Mutating a minibinder against a Planctomycetia phosphatase domain

The binder covered a mostly helical patch on a dual specificity phosphatase catalytic domain-containing protein from Planctomycetia. Leucines, a valine and a proline gave this surface a hydrophobic centre. A loop carrying histidine and aspartate bordered it, as did a helix face with glutamates and another histidine.

Target sequence: MIRDIFQNRLLISDAVSARDLKSIYDQDIAAVVDLAANEPPAVLGRDIIYCRFPLHDDESNTDEMLTAAIQCLRSLLQNNFRILVACSAGMSRSPTIAAAAISMMSGESLQDCLLSISSQVPHDVSPSLLESVVHICEKLGHDS

Starting minibinder: MSVDEEIRRFLRELDGEPVFSIERATQLIFLLVEAKRSGDLSAEVRREAIRKLEEINRYIGGKYSMIPQMIEELKAEQ

Folding the sequences together gives this model.
């Protein structure tokens, strides 16, 4: 199921919905950010931006991969695309990376962004992934 | 207010609540992750957080893997 988590601009789903072309076109989704390392890449239409960052739902992701995923999603949001962000179940990697990107774009705290998403969608966020993402957000927000 | 003091206050709030929500558990986990990263988690608050997370996990019937995962991380650092 595809769910809106930020003002009809950012939607979240599982891997099945992110590979369903009919749903993607019906929802007017222009970009898919695919975070599921454990799923095969999607096959989407030529007119859809497809960015794949194969994240694991644990502490094993490199800082570079996490940064790239967050910054990609942030850039798409800043350019007013309607974006679907997805992982395997849509419950850990997707809400965590979405919260980070919204936080970096809006200036709202990562905590507030995550709690807002958590109130809207089913979630089961890995604490070790969250710890890595907190680190990245601090690095990105306080690097000067 | 330190993150340790914020967690202590949050735990007192949870003790007064009649039911647990997964959103409140997520909020507690976020604070614990921050305290762990900053090194600002006293032994007393760590112990009380583990007790509360175990209580929450029993209440929700073990449906969420994030709760036992956080408990294990907290115990590993004692």
């Amino acid at each position: 199921m595809i769910r809106d988590i930020f003002q009809n601009r950012l939607l979240i789903s599982d891997a099945v919905s992110a590979r369903d072309l009919k749903s993607i076109y019906d929802q007017d989704i222009a970009a898919v950010v695919d975070l599921a390392a454990n799923e095969p890449p999607a096959v989407l239409g030529r007119d859809i931006i497809y960015c794949r960052f194969p994240l694991h739902d644990d502490e094993s992701n490199t800082d570079e991969m996490l940064t790239a995923a967050i910054q990609c999603l942030r850039s798409l949001l800043q350019n007013n695309f309607r974006i679907l962000v997805a992982c395997s179940a849509g419950m850990s990697r997707s809400p965590t990376i979405a919260a980070a990107a919204i936080s970096m774009m809006s200036g709202e705290s990562l905590q507030d962004c995550l709690l807002s998403i958590s109130s809207q969608v089913p979630h089961d966020v890995s604490p070790s992934l969250l710890e890595s993402v907190v680190h990245i957000c601090e690095k990105l927000g306080h690097d000067s | 207010m330190s993150v340790d003091e914020e967690i202590r206050r949050f735990l007192r709030e949870l003790d007064g609540e009649p039911v647990f929500s997964i959103e409140r558990a997520t909020q507690l986990i976020f604070l614990l992750v921050e305290a762990k990263r900053s090194g600002d988690l006293s032994a007393e608050v760590r112990r009380e957080a583990i007790r509360k997370l175990e209580e929450i996990n029993r209440y929700i019937g073990g449906k969420y893997s994030m709760i036992p995962q956080m408990i294990e991380e907290l115990k590993a650092e004692q």

The 78-residue binder met the target mainly through its second and fourth helices. Below, residues numbered above 100 belong to the target and all others to the binder. All structures and binding effects came from computation rather than experiment. Each mutant was made from, and compared with, the best design so far, called the reference.

Mutant 1. Q to E at position 27 changed a second-helix residue that rested against L115. Predicted affinity stayed about the same, and the starting design remained the reference. E27 kept that contact and F30 gained one with L114, so a negative charge seemed tolerable here.

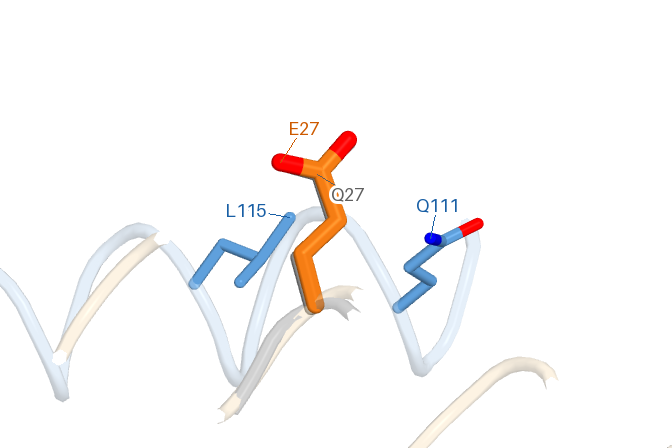
Q to E at position 27 near Q111 and L115, with the old side chain gray, the new one orange and target residues blue. The close-ups each come from a single predicted structure, whose polar contacts are dashed; some don't hold up in repeat predictions, and the text doesn't count them.

Mutant 2. E to R at position 23, Q to F at position 69 and E to I at position 73 came together. E23 had grazed L115, S118 and S119, Q69 had leaned on P127, and E73 had sat near the like-charged E131. The modelled interface deteriorated, and the mutant was dropped. R23 lay against L115, F69 stayed on P127, I73 brushed P127 and S128, and K36 packed against E131. These contacts did not explain the loss.

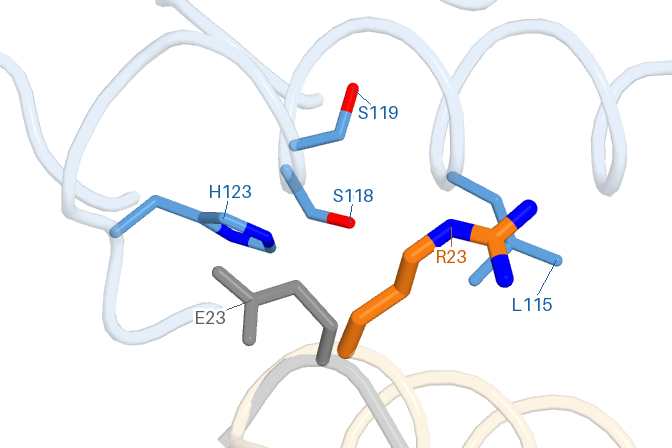
E to R at position 23, with target L115, S118, S119 and H123.

Mutant 3. E to I at position 73, alone, replaced the fourth-helix glutamate near E131. Predicted affinity was higher, and this mutant became the reference. I73 only skimmed P127 and S128, while K36 added packing to its salt bridge with E131. Relief of charge repulsion probably mattered more than new hydrophobic contact. By inference, the loss in mutant 2 came from R23, F69 or both.

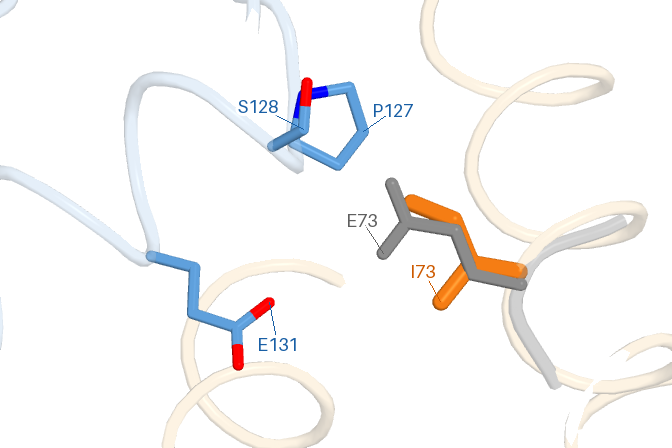
E to I at position 73, with target P127, S128 and E131.

Mutant 4. This combined I to K at position 22, R to N at position 37 and Q to I at position 69. I22 had grazed H123, and Q69 had touched P127. R37 had stretched along E131, V134 and H135, hydrogen bonding to H135 and forming a salt bridge with E138. Predicted affinity was far lower, and the reference stood. The binder could not be placed reliably, so its new contacts were unknown. Asparagine's short reach may have contributed, but no mutation could be singled out.

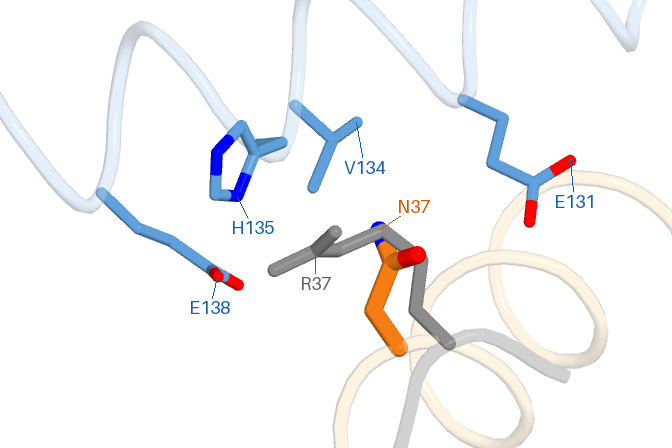
R to N at position 37, with target E131, V134, H135 and E138.

Mutant 5. R to M at position 37 replaced the same arginine, the partner of H135 and E138. The modelled interface held about level, and R37 was retained. Methionine still lay along E131, V134 and H135 but lacked the hydrogen bond and salt bridge, and K36 lost its packing against E131. A long side chain apparently mattered more here than a charge.

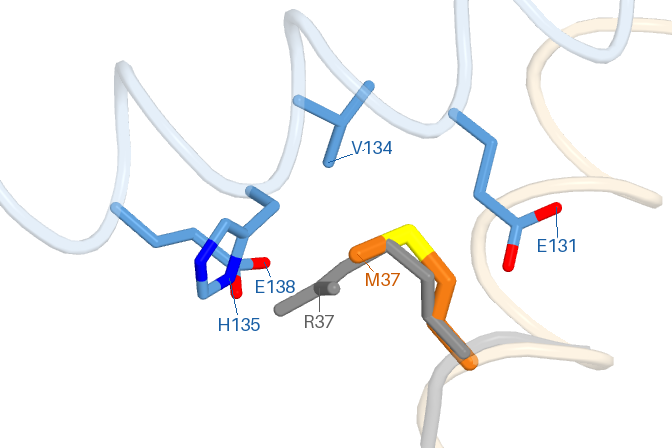
R to M at position 37, with target E131, V134, H135 and E138.

Mutant 6. I to P at position 22 altered a residue in light contact with H123. With predicted affinity essentially unchanged, the reference stayed. P22 made a backbone hydrogen bond to H123, but V33 lost L130, and M66 lost V125 and P127. Gain and losses may have cancelled.

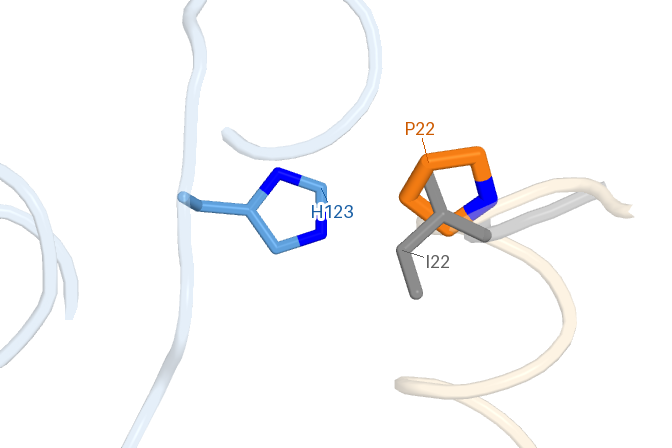
I to P at position 22, with target H123.

Mutant 7. The mutations were I to F at position 22, I to L at position 29 and M to Y at position 66. I22 had brushed H123, I29 had met P127, and M66 had covered D124, V125 and P127. The modelled interface deteriorated sharply, and none was kept. F22 reached L115, S118 and H123, and L29 added L130. Y66 retained the backbone hydrogen bond to D124 but lost V125, while T26 lost its packing against H123 and R37 its hydrogen bond to H135. The larger rings may have displaced neighbouring interactions.

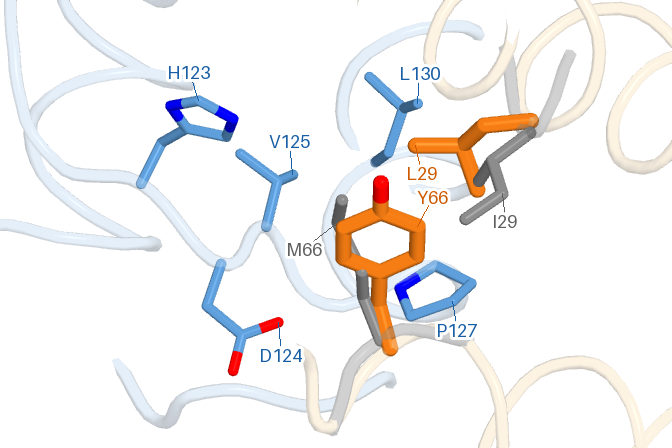
M to Y at position 66 and I to L at position 29, with target H123, D124, V125, P127 and L130.

Mutant 8. Q to E at position 27 joined K to R at position 36 and S to K at position 65. Q27 had touched L115, K36 had paired with E131, and S65 had hydrogen bonded to D124 through both backbone and side chain. Predicted affinity was similar, leaving the reference in place. E27 kept L115, R36 the salt bridge and K65 the backbone bond, suggesting that the serine hydroxyl was dispensable.

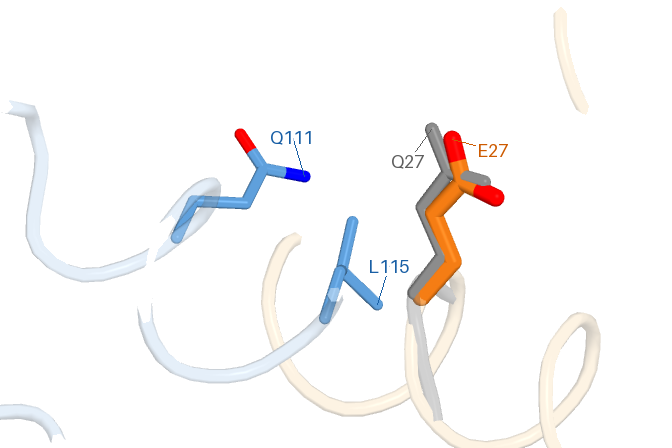
Q to E at position 27, with target Q111 and L115.

Mutant 9. K to R at position 36 changed only the residue that lay against E131 and paired with its charge. The modelled interface neither improved nor deteriorated, so lysine stayed. R36 preserved the salt bridge without the packing, and F30 gained L114. Either positive residue seemed to suit this acidic edge.

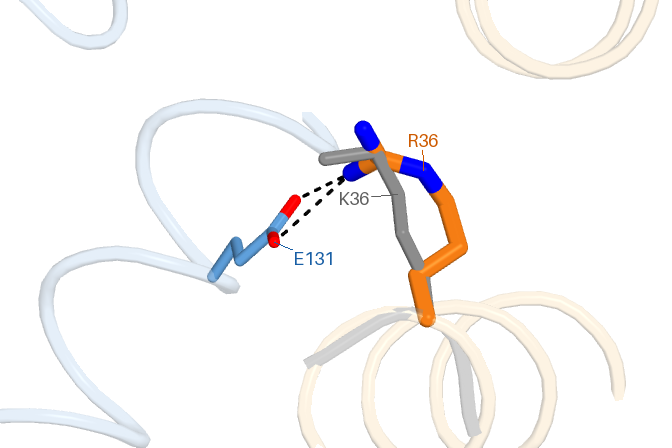
K to R at position 36, with target E131.

Mutant 10. Q to G at position 27, L to Y at position 31 and K to E at position 36 replaced residues that had, respectively, rested on L115, grazed Q111 and paired with E131. Predicted affinity was lower, and the mutant was set aside. Y31 packed against Q111 and hydrogen bonded to it, and F30 gained L114, but G27 scarcely reached the target and E36 had no stable contact. Charge reversal beside E131 was a plausible cause, though glycine could also have destabilized the helix.

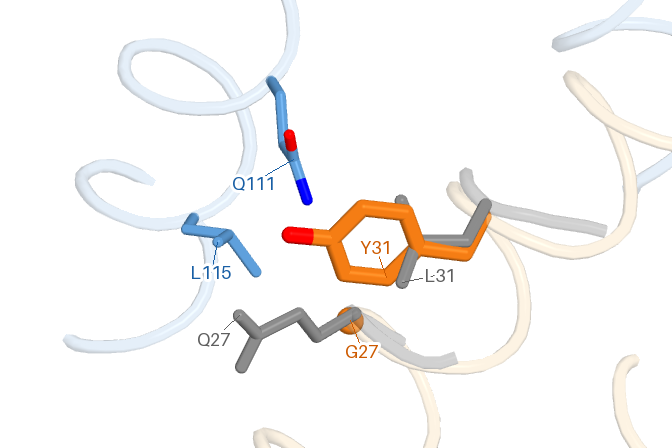
Q to G at position 27 and L to Y at position 31, with target Q111 and L115.

Mutant 11. I to P at position 22 and K to R at position 36 accompanied L to M at position 41. I22 had skimmed H123, K36 had engaged E131, and the loop residue L41 had no lasting target contact. Predicted affinity was comparable, and the reference stood. P22 made its backbone bond and R36 its salt bridge, while M41 stayed clear. R37 lost its hydrogen bond to H135 and M66 its contact with V125, perhaps offsetting any gain.

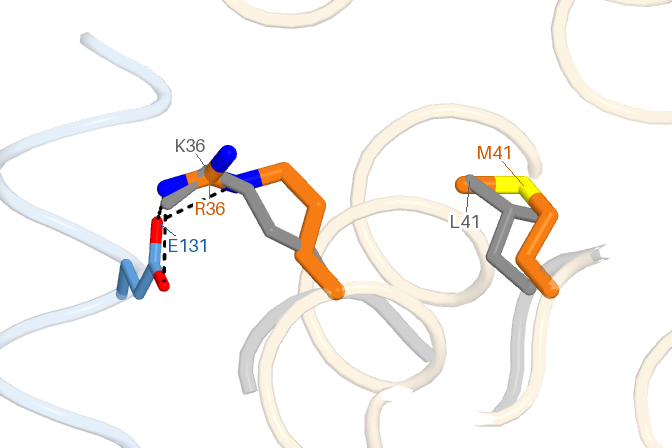
K to R at position 36 and L to M at position 41, with target E131.

Mutant 12. Q to E at position 27, beside L115, was tried alone in the reference carrying I73. The modelled interface fared about the same, and glutamine remained. E27 still met L115, probably because the two side chains are similar in shape.

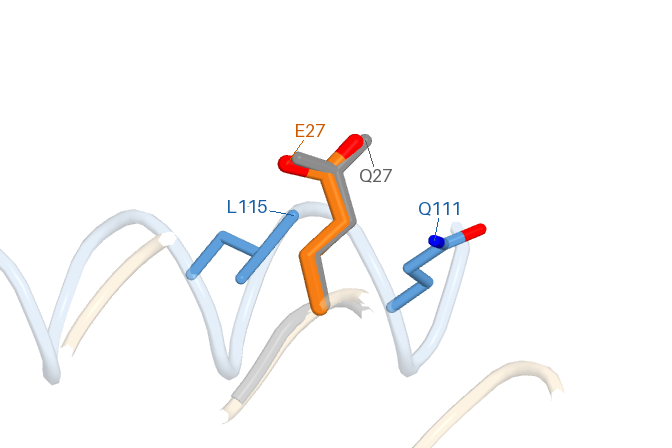
Q to E at position 27, with target Q111 and L115.

Mutant 13. This carried F to M at position 30, Y to F at position 64 and M to A at position 66. F30 had nestled among L110, Q111, L130 and V134, Y64 had touched D124, and M66 had spanned D124, V125 and P127. Predicted affinity came out lower, and the mutations were discarded. M30 touched Q111, L114 and L115 instead, and V33 lost L130. F64 added H123, while A66 kept only P127 and the backbone bond to D124. Poorer hydrophobic coverage at position 30, 66 or both was the likely cost.

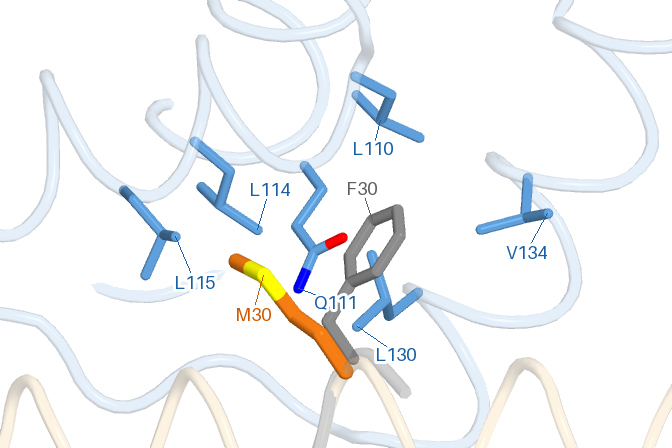
F to M at position 30, with target L110, Q111, L114, L115, L130 and V134.

Mutant 14. E to Q at position 23 came with L to E at position 31 and V to L at position 33. E23 had brushed L115, S118 and S119, L31 had grazed Q111, and V33 had sat against P127, L130 and E131. The modelled interface deteriorated greatly, so the reference was kept. Q23 settled against the serines, E31 hydrogen bonded to Q111, L33 kept valine's partners and I73 drew closer to S128. However, K36 and R37 lost packing against E131, and R37 its bond to H135. Leucine may have crowded this region, although its effect was not isolated.

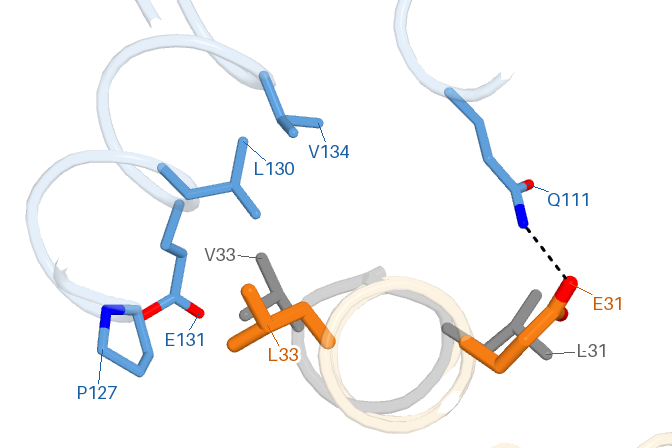
V to L at position 33 and L to E at position 31, with target Q111, P127, L130, E131 and V134.

Mutant 15. E to V at position 23, E to L at position 34 and S to K at position 65 were combined. E23 had lightly touched L115, S118 and S119, and S65 had bonded to D124. E34 had no stable contact, though it lay near E138 in the starting design. The modelled interface improved, making this the new reference. V23 packed against S118 and S119, L34 grazed V134, and K65 kept only the backbone bond. F30 gained L114, while V33 lost L130. Replacing glutamates with nonpolar residues near an acidic surface plausibly helped, but the individual contributions were unresolved.

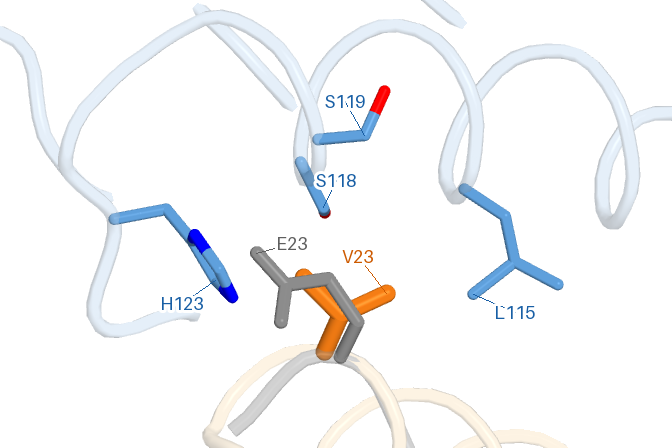
E to V at position 23, with target L115, S118, S119 and H123.

Mutant 16. The mutations were R to Q at position 8, Q to E at position 27 and K to R at position 63. R8, in the first helix, had no steady target partner, Q27 had met L115, and the loop residue K63 had brushed D124. Predicted affinity hardly moved, and none was adopted. The new residues reproduced the old contacts, which likely explained the tie.

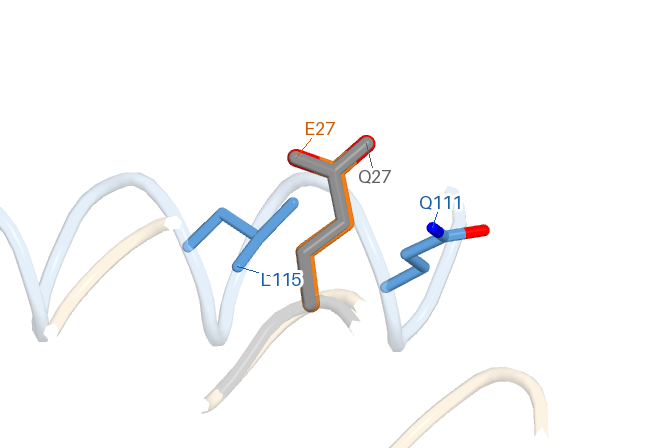
Q to E at position 27, with target Q111 and L115.

Mutant 17. M to F at position 70 changed a fourth-helix residue resting on P127. Predicted affinity was lower, so methionine stayed. F70 still touched P127 and V33 gained V134, but I29 lost P127 and K36 its packing against E131. The rigid ring probably disturbed the fit around the proline.

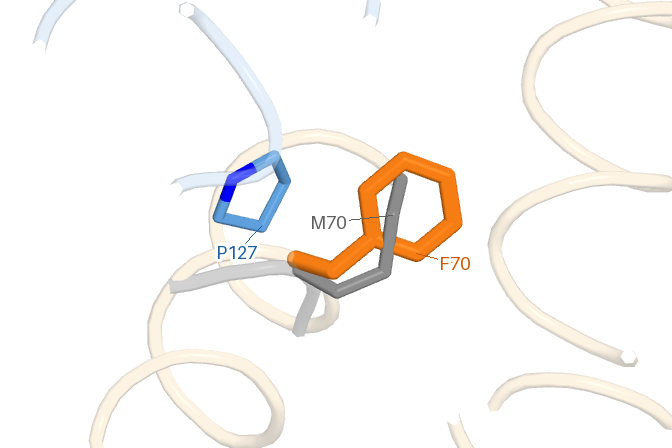
M to F at position 70, with target P127.

The best design overall was mutant 15, which carried V23, L34 and K65 along with I73 from mutant 3. Its interface was modelled with confidence, and its predicted affinity was higher than that of the starting design.

Final sequence: MSVDEEIRRFLRELDGEPVFSIVRATQLIFLLVLAKRSGDLSAEVRREAIRKLEEINRYIGGKYKMIPQMIEILKAEQ

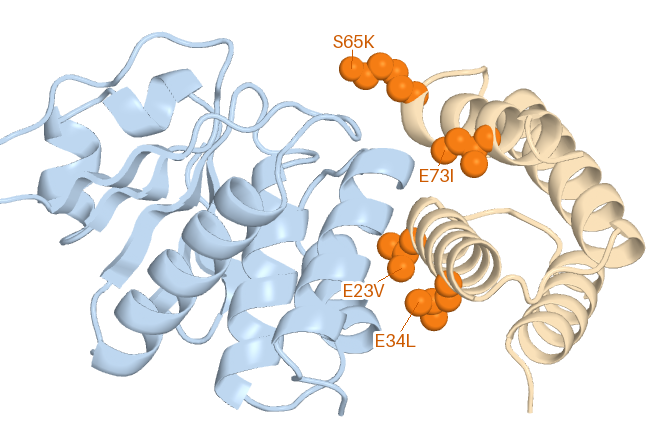
The final complex, with the target pale blue, the binder pale orange and side chains that differ from the start as orange spheres.

The predictions favored a closely fitted hydrophobic centre, with aromatic F30 among the target's leucines and V134, compact V33 beside E131, and I29, M66, Q69 and M70 around P127. At the target's loop, T26 hydrogen bonded to H123, and positions 65 and 66 held D124 through backbone bonds. Along the acidic edge, the models favored a positive residue at position 36, a long side chain at 37 and uncharged isoleucine over glutamate at 73. Nonpolar residues at 23 and 34 were favored as a set with K65, while position 27 accepted glutamine or glutamate. The predictions argued against negative charge near E131 and phenylalanine at 70. Less certainly, since these mutations came in groups, they also disfavored extra bulk at 33 or 66 and smaller side chains at 27, 30 or 66, or one as short as asparagine at 37.